Interviewer: This target, a PqqD family protein from candidate phyla bacteria, shows its binder a greasy surface broken up by acids and bases. How does an antibody cover the grease without leaving those charges unpaired? Here are the sequences, numbered straight along each chain.

Target: MVPTAVACLEGSAGPLSPGPAPGPMIVAKSPKTAWQVIEGEAVILSMDTKVLRGLNPVGSRIWELIDGQRSLEEITGVIVQEFEVAPGVAVQDVQAFVQELLDRGLVTRRP

Starting antibody, HC and LC: VH: EVQLVESGGGLVQPGGSLRLSCAASGFNISNYLIHWVRQAPGKGLEWVASIIPAIGFESYADSVKGRFTISADTSKNTAYLQMNSLRAEDTAVYYCARNTRHNAGLLLSDYSFHIAYWGQGTLVTVSS VL: DIQMTQSPSSLSASVGDRVTITCRASQSIDKSLAWYQQKPGKAPKLLIYSASSLQSGVPSRFSGSRSGTDFTLTISSLQPEDFATYYCQQNYSYPKTFGQGTKVEIK

Modelled complex:
């Protein structure tokens, strides 16, 4: 069975506050996380709060692609290539997911 | 079939040591969270320790920090609880337990980390 | 540390009664709460995970709900096999913590 980006990001989507028009967004994993991918699914511990989180296969792939170098557009392109997902859906899902990661301090925005 | 079998319990004097074992079958412990939970006679459940072998994380209840060590030997598919400087209040049935699988949801996906599989328990009695 | 305050500590009820047990978290744990049933001499059994999701093989008379940091286990029609001690447990952060337990006795 091929997972979809929609199933990965269900329940995390929400309205975003308006702000300055973003340039290409690049994020890096927080150094405060300890993580590993197990059977295609990430296990992520926030070492400061001791909160443990898991990601499904699509979210785990997005997490793997977060390297402080790739923009969200580049990550989205890989997701569209590797999964059965419409490009417009993938853009929205990656943006919402990365915002969720930002809100929880799991990633940090690069300048 | 997922199974967890605890062993190594028994009678020990205060200040003594015991090592509990948790032999796992039907799954690979390197892929899961392993927990020790204890229950004193007539009392409630108390989480004691957890290990996440995949990320090298161990966590302990304050009541056992510095005295107990959780570990895993993935080649033997076995987890351990080394208990040192035992006290009367450590008297309990000790359960080994494992989490569920991952869930289908996102970041607050506690389904994959809820304890779902329990051993039968092994009794530790700390008494003069 | 997240404290889980469970109430009542015990209750007596008749077969067929609706039984409600509550658990309050000392801070937000989102929906990361499980309910366990334990019968004498046995290991605990998972009933409800993620606050409201029924574990496979658990009778549908069991249900869970959440309002903020308040969590409820409901048995819609108590059966003789339901006398046991029930525990909530937060699975949000370490250290993991259980409620104190609720003993359900059948009149």
């Amino acid at each position: 069975m091929v997972p979809t980006a929609v199933a990965c990001l269900e329940g995390s989507a929400g309205p975003l506050s308006p702000g300055p028009a973003p340039g290409p967004m690049i994020v890096a994993k927080s150094p405060k996380t300890a993580w590993q991918v197990i059977e295609g699914e990430a296990v992520i511990l926030s070492m400061d709060t001791k909160v443990l989180r898991g990601l499904n296969p699509v979210g785990s792939r997005i997490w793997e692609l977060i390297d402080g170098q790739r923009s969200l557009e580049e990550i989205t392109g890989v997701i569209v290539q590797e999964f059965e997902v419409a490009p417009g859906v993938a853009v929205q899902d990656v943006q919402a997911f990365v915002q969720e990661l930002l809100d929880r301090g799991l990633v940090t925005r690069r300048p | 079939e997922v199974q967890l079998v605890e062993s190594g319990g028994g009678l020990v004097q205060p200040g003594g040591s015991l090592r509990l074992s948790c032999a796992a079958s039907g799954f690979n412990i390197s892929n899961y969270l392993i927990h020790w939970v204890r229950q004193a006679p007539g009392k409630g459940l108390e989480w004691v320790a957890s290990i996440i072998p995949a990320i090298g994380f161990e966590s302990y209840a304050d009541s056992v920090k510095g005295r107990f060590t959780i570990s895993a030997d993935t080649s033997k598919n076995t987890a351990y609880l080394q208990m040192n400087s035992l006290r009367a209040e450590d008297t309990a049935v000790y359960y080994c337990a494992r989490n569920t699988r991952h869930n289908a949801g996102l970041l607050l996906s506690d389904y994959s980390f809820h304890i779902a599989y329990w051993g039968q328990g092994t009794l530790v009695t700390v008494s003069s | 540390d997240i404290q889980m305050t469970q109430s009542p500590s015990s209750l007596s009820a008749s077969v067929g009664d609706r039984v409600t047990i509550t658990c309050r978290a000392s801070q937000s744990i989102d929906k990361s709460l499980a309910w366990y049933q334990q019968k004498p001499g046995k290991a605990p059994k998972l009933l409800i995970y993620s606050a409201s999701s029924l574990q496979s093989g658990v009778p549908s008379r069991f249900s869970g709900s959440r309002s903020g940091t308040d969590f409820t286990l409901t048995i819609s029609s108590l059966q003789p096999e339901d006398f046991a001690t029930y525990y909530c447990q937060q699975n949000y952060s370490y250290p993991k913590t259980f409620g104190q337990g609720t003993k359900v006795e059948i009149k």

Designer: That is the central tension. At the start, HC I55 and F57 lie over a strand surface that includes target W35 and L45, while HC R101 forms a salt bridge with target E39. HC F113 covers target V43 and L52, and LC Y92 and S93 rest on target V51. Both the structures and the verdicts on whether a mutation helps, hurts or changes nothing are computed, not measured.

Interviewer: Trial 1 combines HC F57L, H102L and L106Y. What do the old residues do?

Designer: HC F57 covers target L45 and K50. HC H102 only grazes target E41, and HC L106 only grazes target C8. The trio comes out behind in the prediction, so the starting design remains the current lead. HC L57 keeps L45 but loses K50, L102 now lies against E41 and G54, and Y106 reaches G11 and makes a backbone H-bond to N56. One possible reason is that leucine at 102 gives acidic E41 no charged or polar partner, but the three mutations can't be separated.

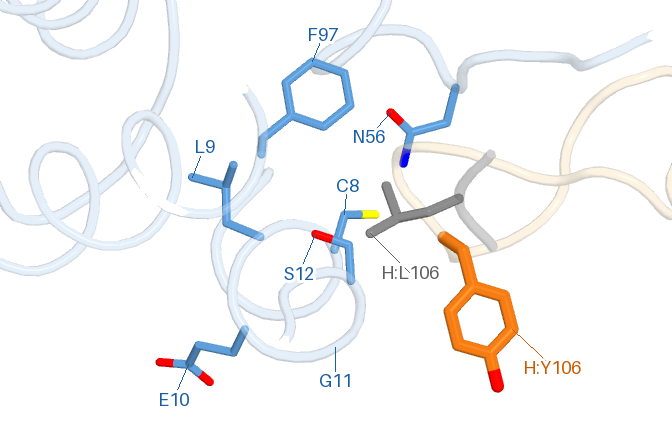
Close-up of HC L106Y near target C8, G11, N56 and F97, with the old side chain gray, the new one orange and the target's residues blue. Only one of the repeated predictions is pictured each time, with dashes for its possible hydrogen bonds; the text follows the consensus of the predictions, so the two can differ.

Interviewer: Trial 2 is a single mutation, HC I55L. It's the same size and just as greasy, so does it matter?

Designer: HC I55 touches target A34, W35, Q36 and L45. Predicted affinity rises with leucine, and I55L becomes the current lead. HC L55 touches only W35 and Q36, but HC N103 gains an H-bond to target E41, and the backbone of HC G105 gains one to target N56. The benefit probably comes from those new polar contacts, since L55 itself covers less.

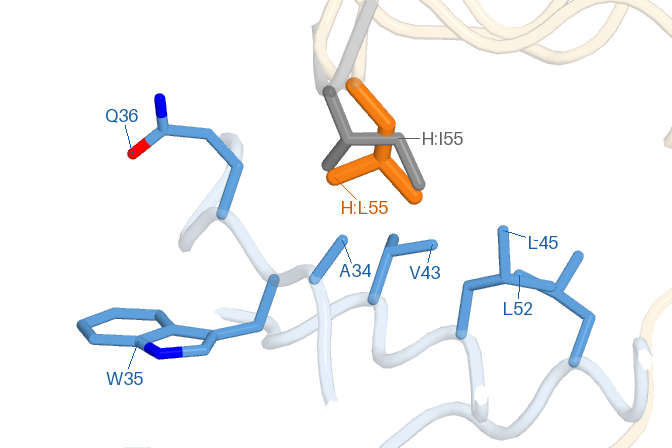
Close-up of HC I55L beside target A34, W35, Q36 and L45.

Interviewer: Trial 3 puts HC N103S, G105S and S109F into that lead.

Designer: HC N103 and G105 hold the H-bonds just described, and HC S109 has only slight contact with target E100. Predicted affinity falls sharply, and the lead is unchanged. HC F109 does reach target F97 and E100, but S103 and S105 have no lasting contact, and the whole pose shifts. Serine is shorter than asparagine, which may be why the link to E41 disappears.

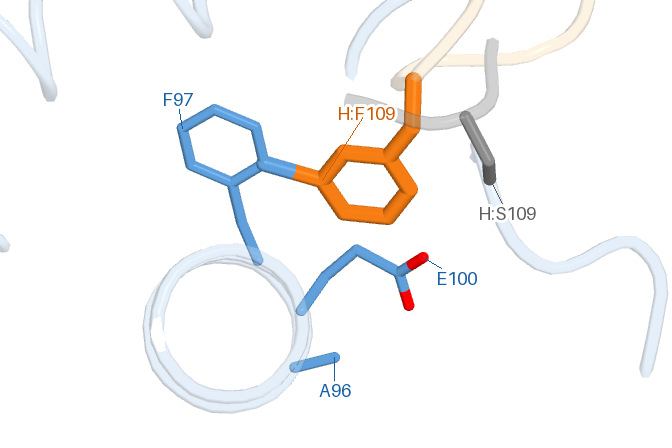
Close-up of HC S109F near target A96, F97 and E100, with the old binder laid onto the new pose.

Interviewer: Trial 4 has HC F57G, G105Y and L108D.

Designer: HC F57 covers target L45 and K50, and G105 bonds to N56 through its backbone. HC L108 is a hub, touching target R53, L55, E100, L101, R104 and L106. This combination is predicted to destabilize the complex severely, so the current lead stands. The model finds no reliable placement for the variant, so there are no new contacts to read. Aspartate at 108 would put a negative charge near acidic E100 and several greasy residues, a plausible part of the trouble.

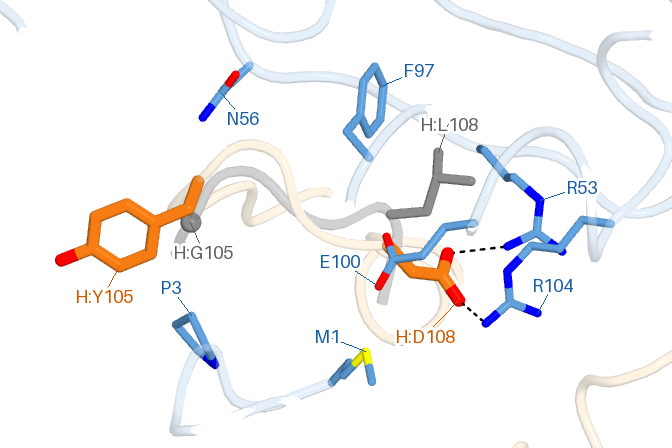
Close-up of HC L108D and G105Y near target R53, N56, E100 and R104.

Interviewer: Trial 5 tests HC N103Q and Y111F with LC Y94L.

Designer: HC N103 and Y111 both H-bond to target E41, and Y111 also lies against G54, L55 and N56. LC Y94 pairs backbone to backbone with target K50. The set is predicted to be very harmful and isn't carried forward. HC F111 keeps G54 and L55 but not E41, Q103 only brushes E41 and N56, and LC L94 keeps its backbone pairing. Phenylalanine lacks tyrosine's hydroxyl, which likely explains the lost E41 bond. The pose also shifts, and the R101 to E39 salt bridge is gone.

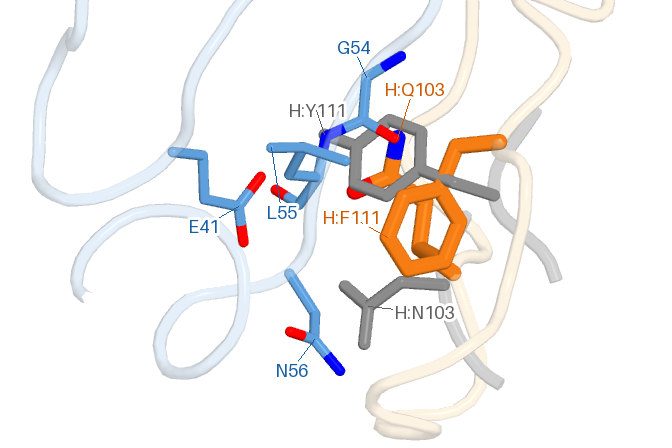
Close-up of HC Y111F and N103Q around target E41, G54, L55 and N56.

Interviewer: Trial 6 combines HC L55F, R101N and L106S with LC D30E.

Designer: HC L55 sits on target W35 and Q36, R101 pairs with E39, and L106 covers V58, D93 and F97. LC D30 forms a salt bridge with target R104. The variant lands far behind in the prediction, and the current lead holds. HC F55 spreads over A34, W35, Q36 and V43, yet N101 has no stable contact, S106 keeps only a backbone H-bond to N56, and LC E30 merely grazes R53. Neutral asparagine can't replace arginine's charge opposite E39, a likely contributor in a pose that has moved.

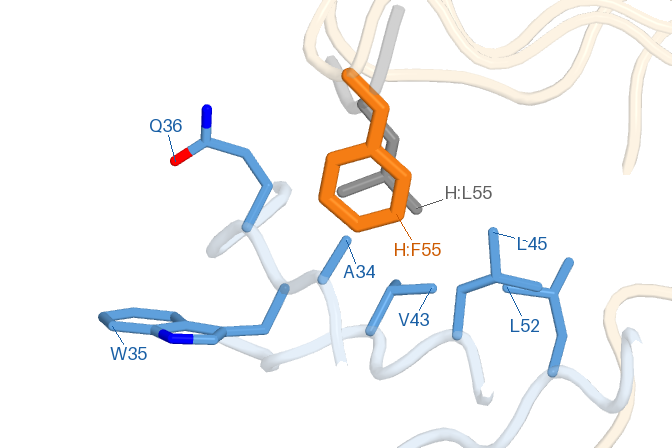
Close-up of HC L55F near target A34, W35, Q36 and V43.

Interviewer: Trial 7 makes gentler swaps, HC L55V and L106I, plus LC Y92H.

Designer: HC L55 and L106 have the contacts just described, and LC Y92 rests on target V51. Even so, a large loss of predicted affinity follows, and the lead stays put. The model can't place this variant dependably, so the contacts don't explain the result or point to one of the three.

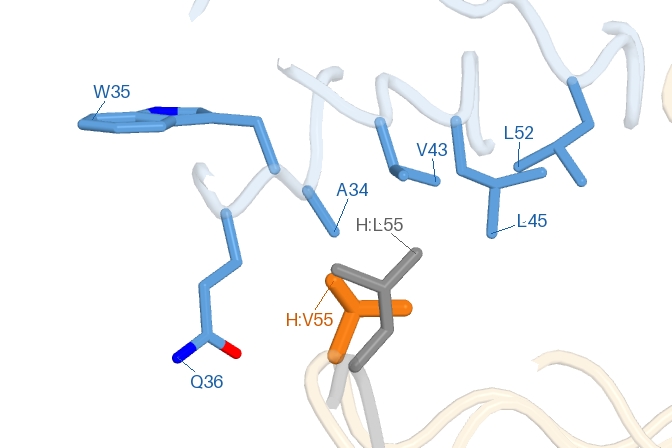
Close-up of HC L55V near target W35, Q36, V43 and L45.

Interviewer: Trial 8 goes large and aromatic with HC R101F, L108F and Y111W.

Designer: HC R101 is the partner of target E39, L108 is the hub near E100 and R104, and Y111 bonds to E41. The complex is predicted to be strongly destabilized, and nothing is carried forward. Again there is no trustworthy pose. Phenylalanine at 101 removes the positive charge facing E39, which may contribute.

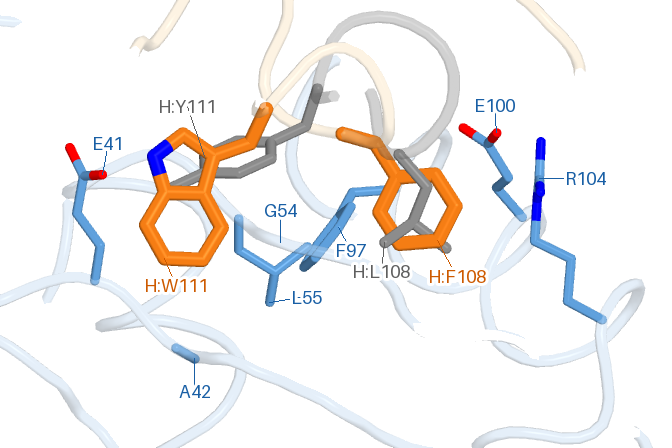
Close-up of HC L108F and Y111W near target E41, L55, F97 and E100.

Interviewer: Trial 9 returns HC 55 to isoleucine with L55I, and adds HC G105R, L108G and LC Y94E.

Designer: HC L55 touches W35 and Q36, G105 bonds to N56, L108 is still the hub, and LC Y94 pairs with the backbone of K50. Predicted affinity drops a long way, so the current lead survives. No dependable contacts can be read. Glycine at 108 has no side chain to cover the greasy patch, one plausible cause among four mutations.

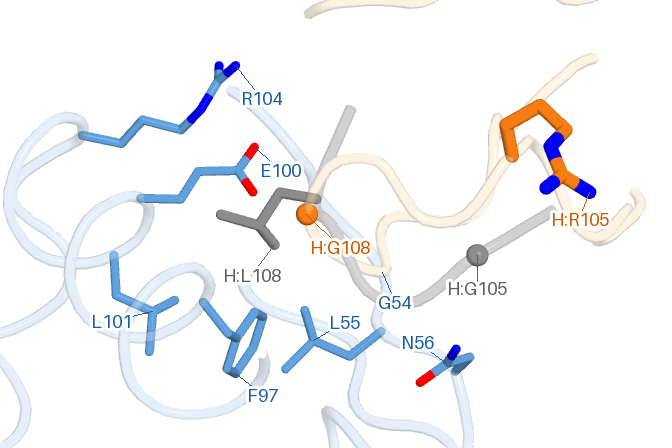
Close-up of HC L108G and G105R near target L55, N56, E100 and R104, with the variant laid onto the earlier design's pose.

Interviewer: Trial 10 uses HC L106I and L107I with LC Y94F.

Designer: HC L106 covers target V58, D93 and F97, L107 touches E100, and LC Y94 has its backbone pairing with K50. The trio is predicted to be harmless, about level with the current lead, which is kept. HC I106 barely meets N56, while I107 gains F97 and a backbone pairing with N56. LC F94 keeps its pairing and adds contact with L45 and K50. The HC N103 and G105 H-bonds vanish, so gains and losses may roughly cancel.

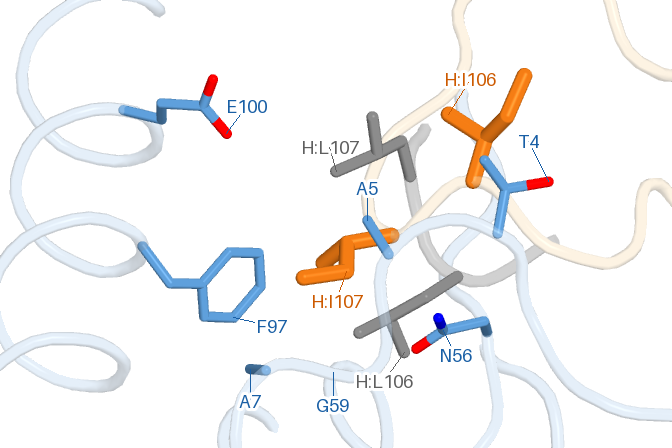
Close-up of HC L107I and L106I near target N56, G59, F97 and E100.

Interviewer: Trial 11 brings HC A54Q, D110I and S112H into the trial 2 lead.

Designer: HC A54 touches target Q36 and I38, while D110 and S112 have no lasting target contact. The combination comes out ahead in the prediction and becomes the current lead. HC I110 now meets R53, L55, F97, E100, L101 and R104. The side chain of H112 H-bonds to the backbone of L52 and rests on R53, while Q54 keeps only I38. A greasy side chain at 110 probably suits L55, F97 and L101 better than a charged one, though no mutation is tested alone.

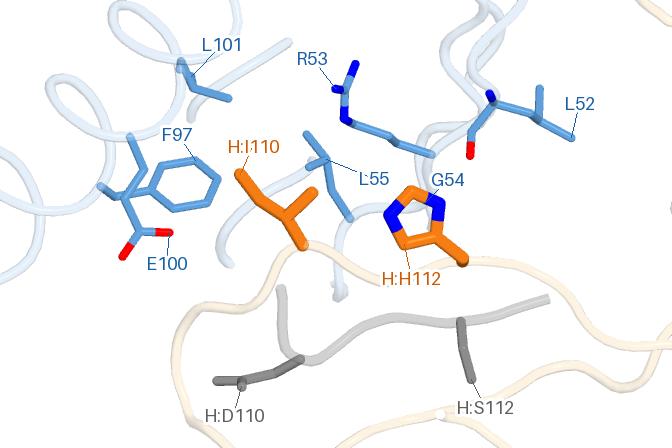
Close-up of HC D110I and S112H near target L52, R53, L55 and F97, with the old binder laid onto the new pose.

Interviewer: Trial 12 takes that lead and adds HC H102G, L107I, L108F and I110V.

Designer: HC H102 grazes E41, L107 makes a backbone H-bond to N56, L108 now covers V58, I62, D93 and F97, and I110 has its broad set of contacts. This is predicted to be badly harmful, and the lead doesn't change. HC F108 touches D93, A96 and F97, G102 and I107 keep their old contacts, and V110 retains only R53, L55 and E100. Valine is smaller than isoleucine, which may account for the thinner coverage at 110.

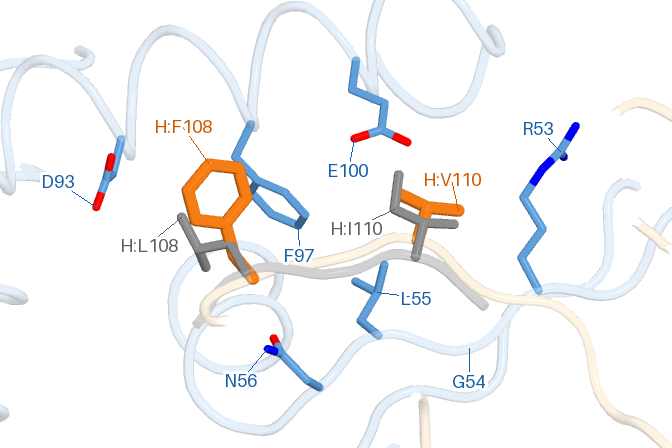
Close-up of HC I110V and L108F near target R53, L55, D93 and F97.

Interviewer: Trial 13 isolates one position, HC Y111S.

Designer: HC Y111 H-bonds to target E41, lies on G54 and L55, and pairs with the backbone of G54. Predicted affinity decreases greatly from this change alone, so tyrosine stays in the current lead. HC S111 keeps only the backbone pairing. Serine is probably too small to replace the tyrosine ring or reach E41, and contacts from HC S109 to N56 and I110 to F97 are lost too.

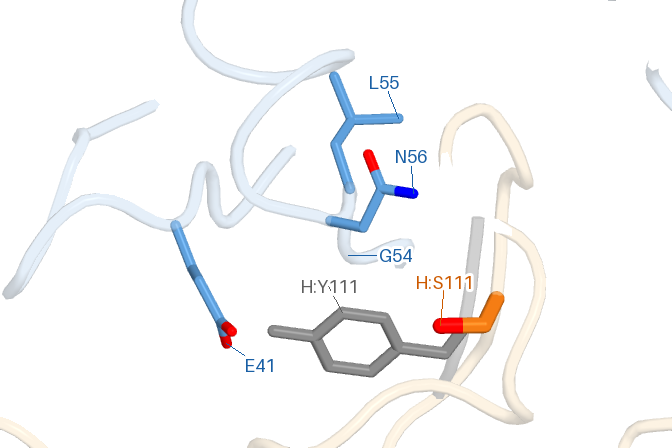
Close-up of HC Y111S beside target E41, G54, L55 and N56.

Interviewer: Trial 14 reverts HC Q54A and adds HC H102R, S109F and LC Y94F.

Designer: HC Q54 touches I38, H102 grazes E41, and S109 bonds to N56 through its backbone. LC Y94 pairs with K50 and touches L52. Together the four are predicted to stabilize the complex, and they form the new current lead. HC R102 makes a salt bridge with E41, F109 covers V58, G59, D93 and F97, A54 regains Q36, and LC F94 adds L45. Arginine's positive charge suits acidic E41, a likely but unisolated source of the gain.

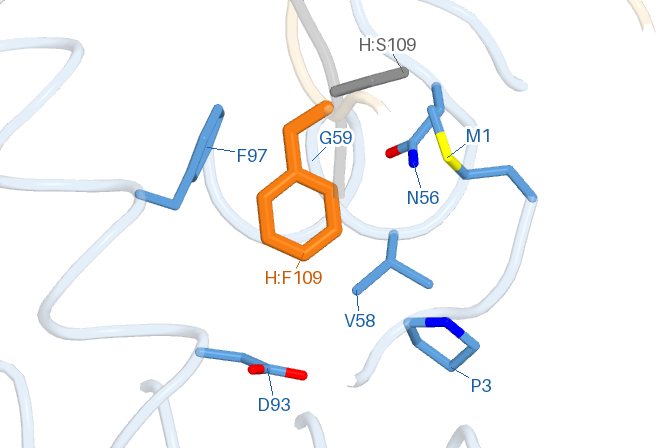
Close-up of HC S109F near target V58, G59, D93 and F97.

Interviewer: Trial 15 is HC L108S with LC D30E and N91Y.

Designer: In this lead HC L108 offers only a backbone H-bond to N56. LC D30 pairs with R104, and N91 has no stable target contact. Predicted affinity increases, and the trio is carried forward as the current lead. HC S108 and LC E30 keep those bonds, and LC Y91 still doesn't engage the target. Nearby, LC Y92 gains an H-bond to R53. Polar serine may simply suit a spot where leucine's side chain no longer has a greasy partner.

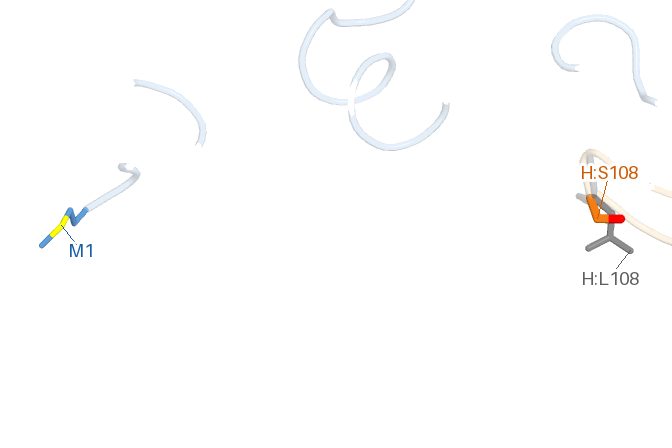
Close-up of HC L108S near target M1.

Interviewer: Trial 16 tries HC I52F, R101Y and Y111N with LC F94Y.

Designer: HC I52 touches L52, R101 pairs with E39 and H-bonds to the backbone of I38, Y111 holds E41, G54 and L55, and LC F94 contacts K50. The variant is predicted to be strongly destabilizing, so it's dropped. HC F52 gains I38 and V43, but Y101 only skims V43, N111 keeps just its backbone pairing with G54, and LC Y94 keeps only its backbone pairing with K50. Losing the charge opposite E39 is a likely contributor, and HC R102 also loses E41.

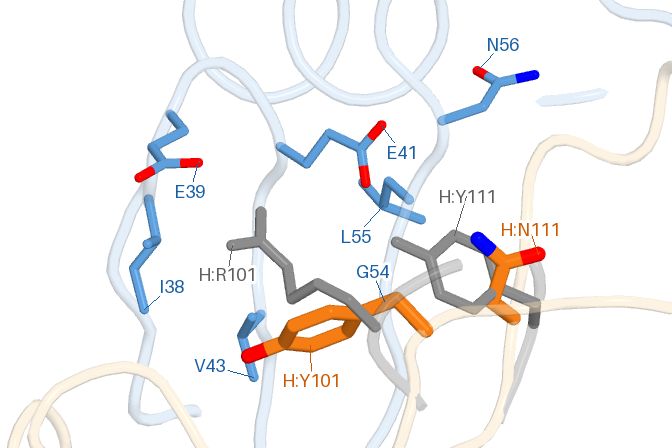
Close-up of HC Y111N and R101Y near target I38, E39, E41 and L55.

Interviewer: So which design finishes best?

Designer: The one from trial 15, predicted to be far better than the start.

Final design, HC and LC: VH: EVQLVESGGGLVQPGGSLRLSCAASGFNISNYLIHWVRQAPGKGLEWVASIIPALGFESYADSVKGRFTISADTSKNTAYLQMNSLRAEDTAVYYCARNTRRNAGLLSFIYHFHIAYWGQGTLVTVSS VL: DIQMTQSPSSLSASVGDRVTITCRASQSIEKSLAWYQQKPGKAPKLLIYSASSLQSGVPSRFSGSRSGTDFTLTISSLQPEDFATYYCQQYYSFPKTFGQGTKVEIK

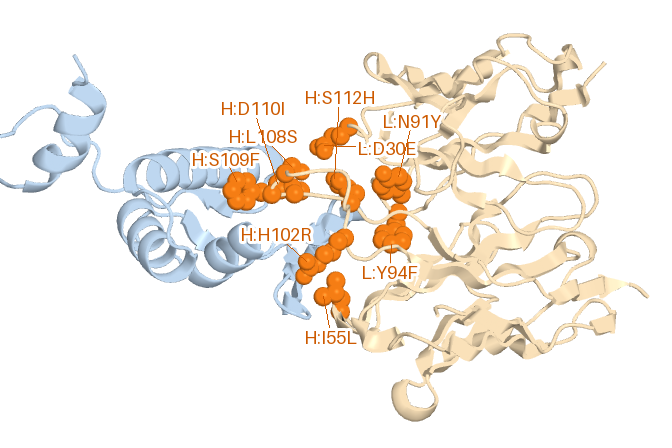
The whole final complex, with the target pale blue, the binder pale orange and the side chains that differ from the start shown as orange spheres.

Interviewer: What does this target want from a binder?

Designer: The predictions favor tyrosine at HC 111 most clearly: serine alone is very costly there, and phenylalanine, tryptophan and asparagine appear only in losing combinations. Leucine at HC 55 beats isoleucine in a direct test, while valine and phenylalanine appear only in losing groups.

The acids favor positive partners. Arginine at HC 101 faces E39, and every group that replaces it loses. Arginine at HC 102 faces E41 and arrives in a winning group. On the LC, an acid at 30 can pair with R104.

Greasy side chains suit HC 110 and 109, over L55 and F97, but context matters: phenylalanine at 109 appears in both a losing and a winning group. HC F57 also looks worth keeping, though its replacements are never tested alone. LC 94 pairs through its backbone, and phenylalanine is tolerated there.

What to avoid is trading away the partners of E39 and E41 for extra greasy contact, or trimming the side chains that cover L55. Most of these lessons come from combined mutations, so they are leads to test singly.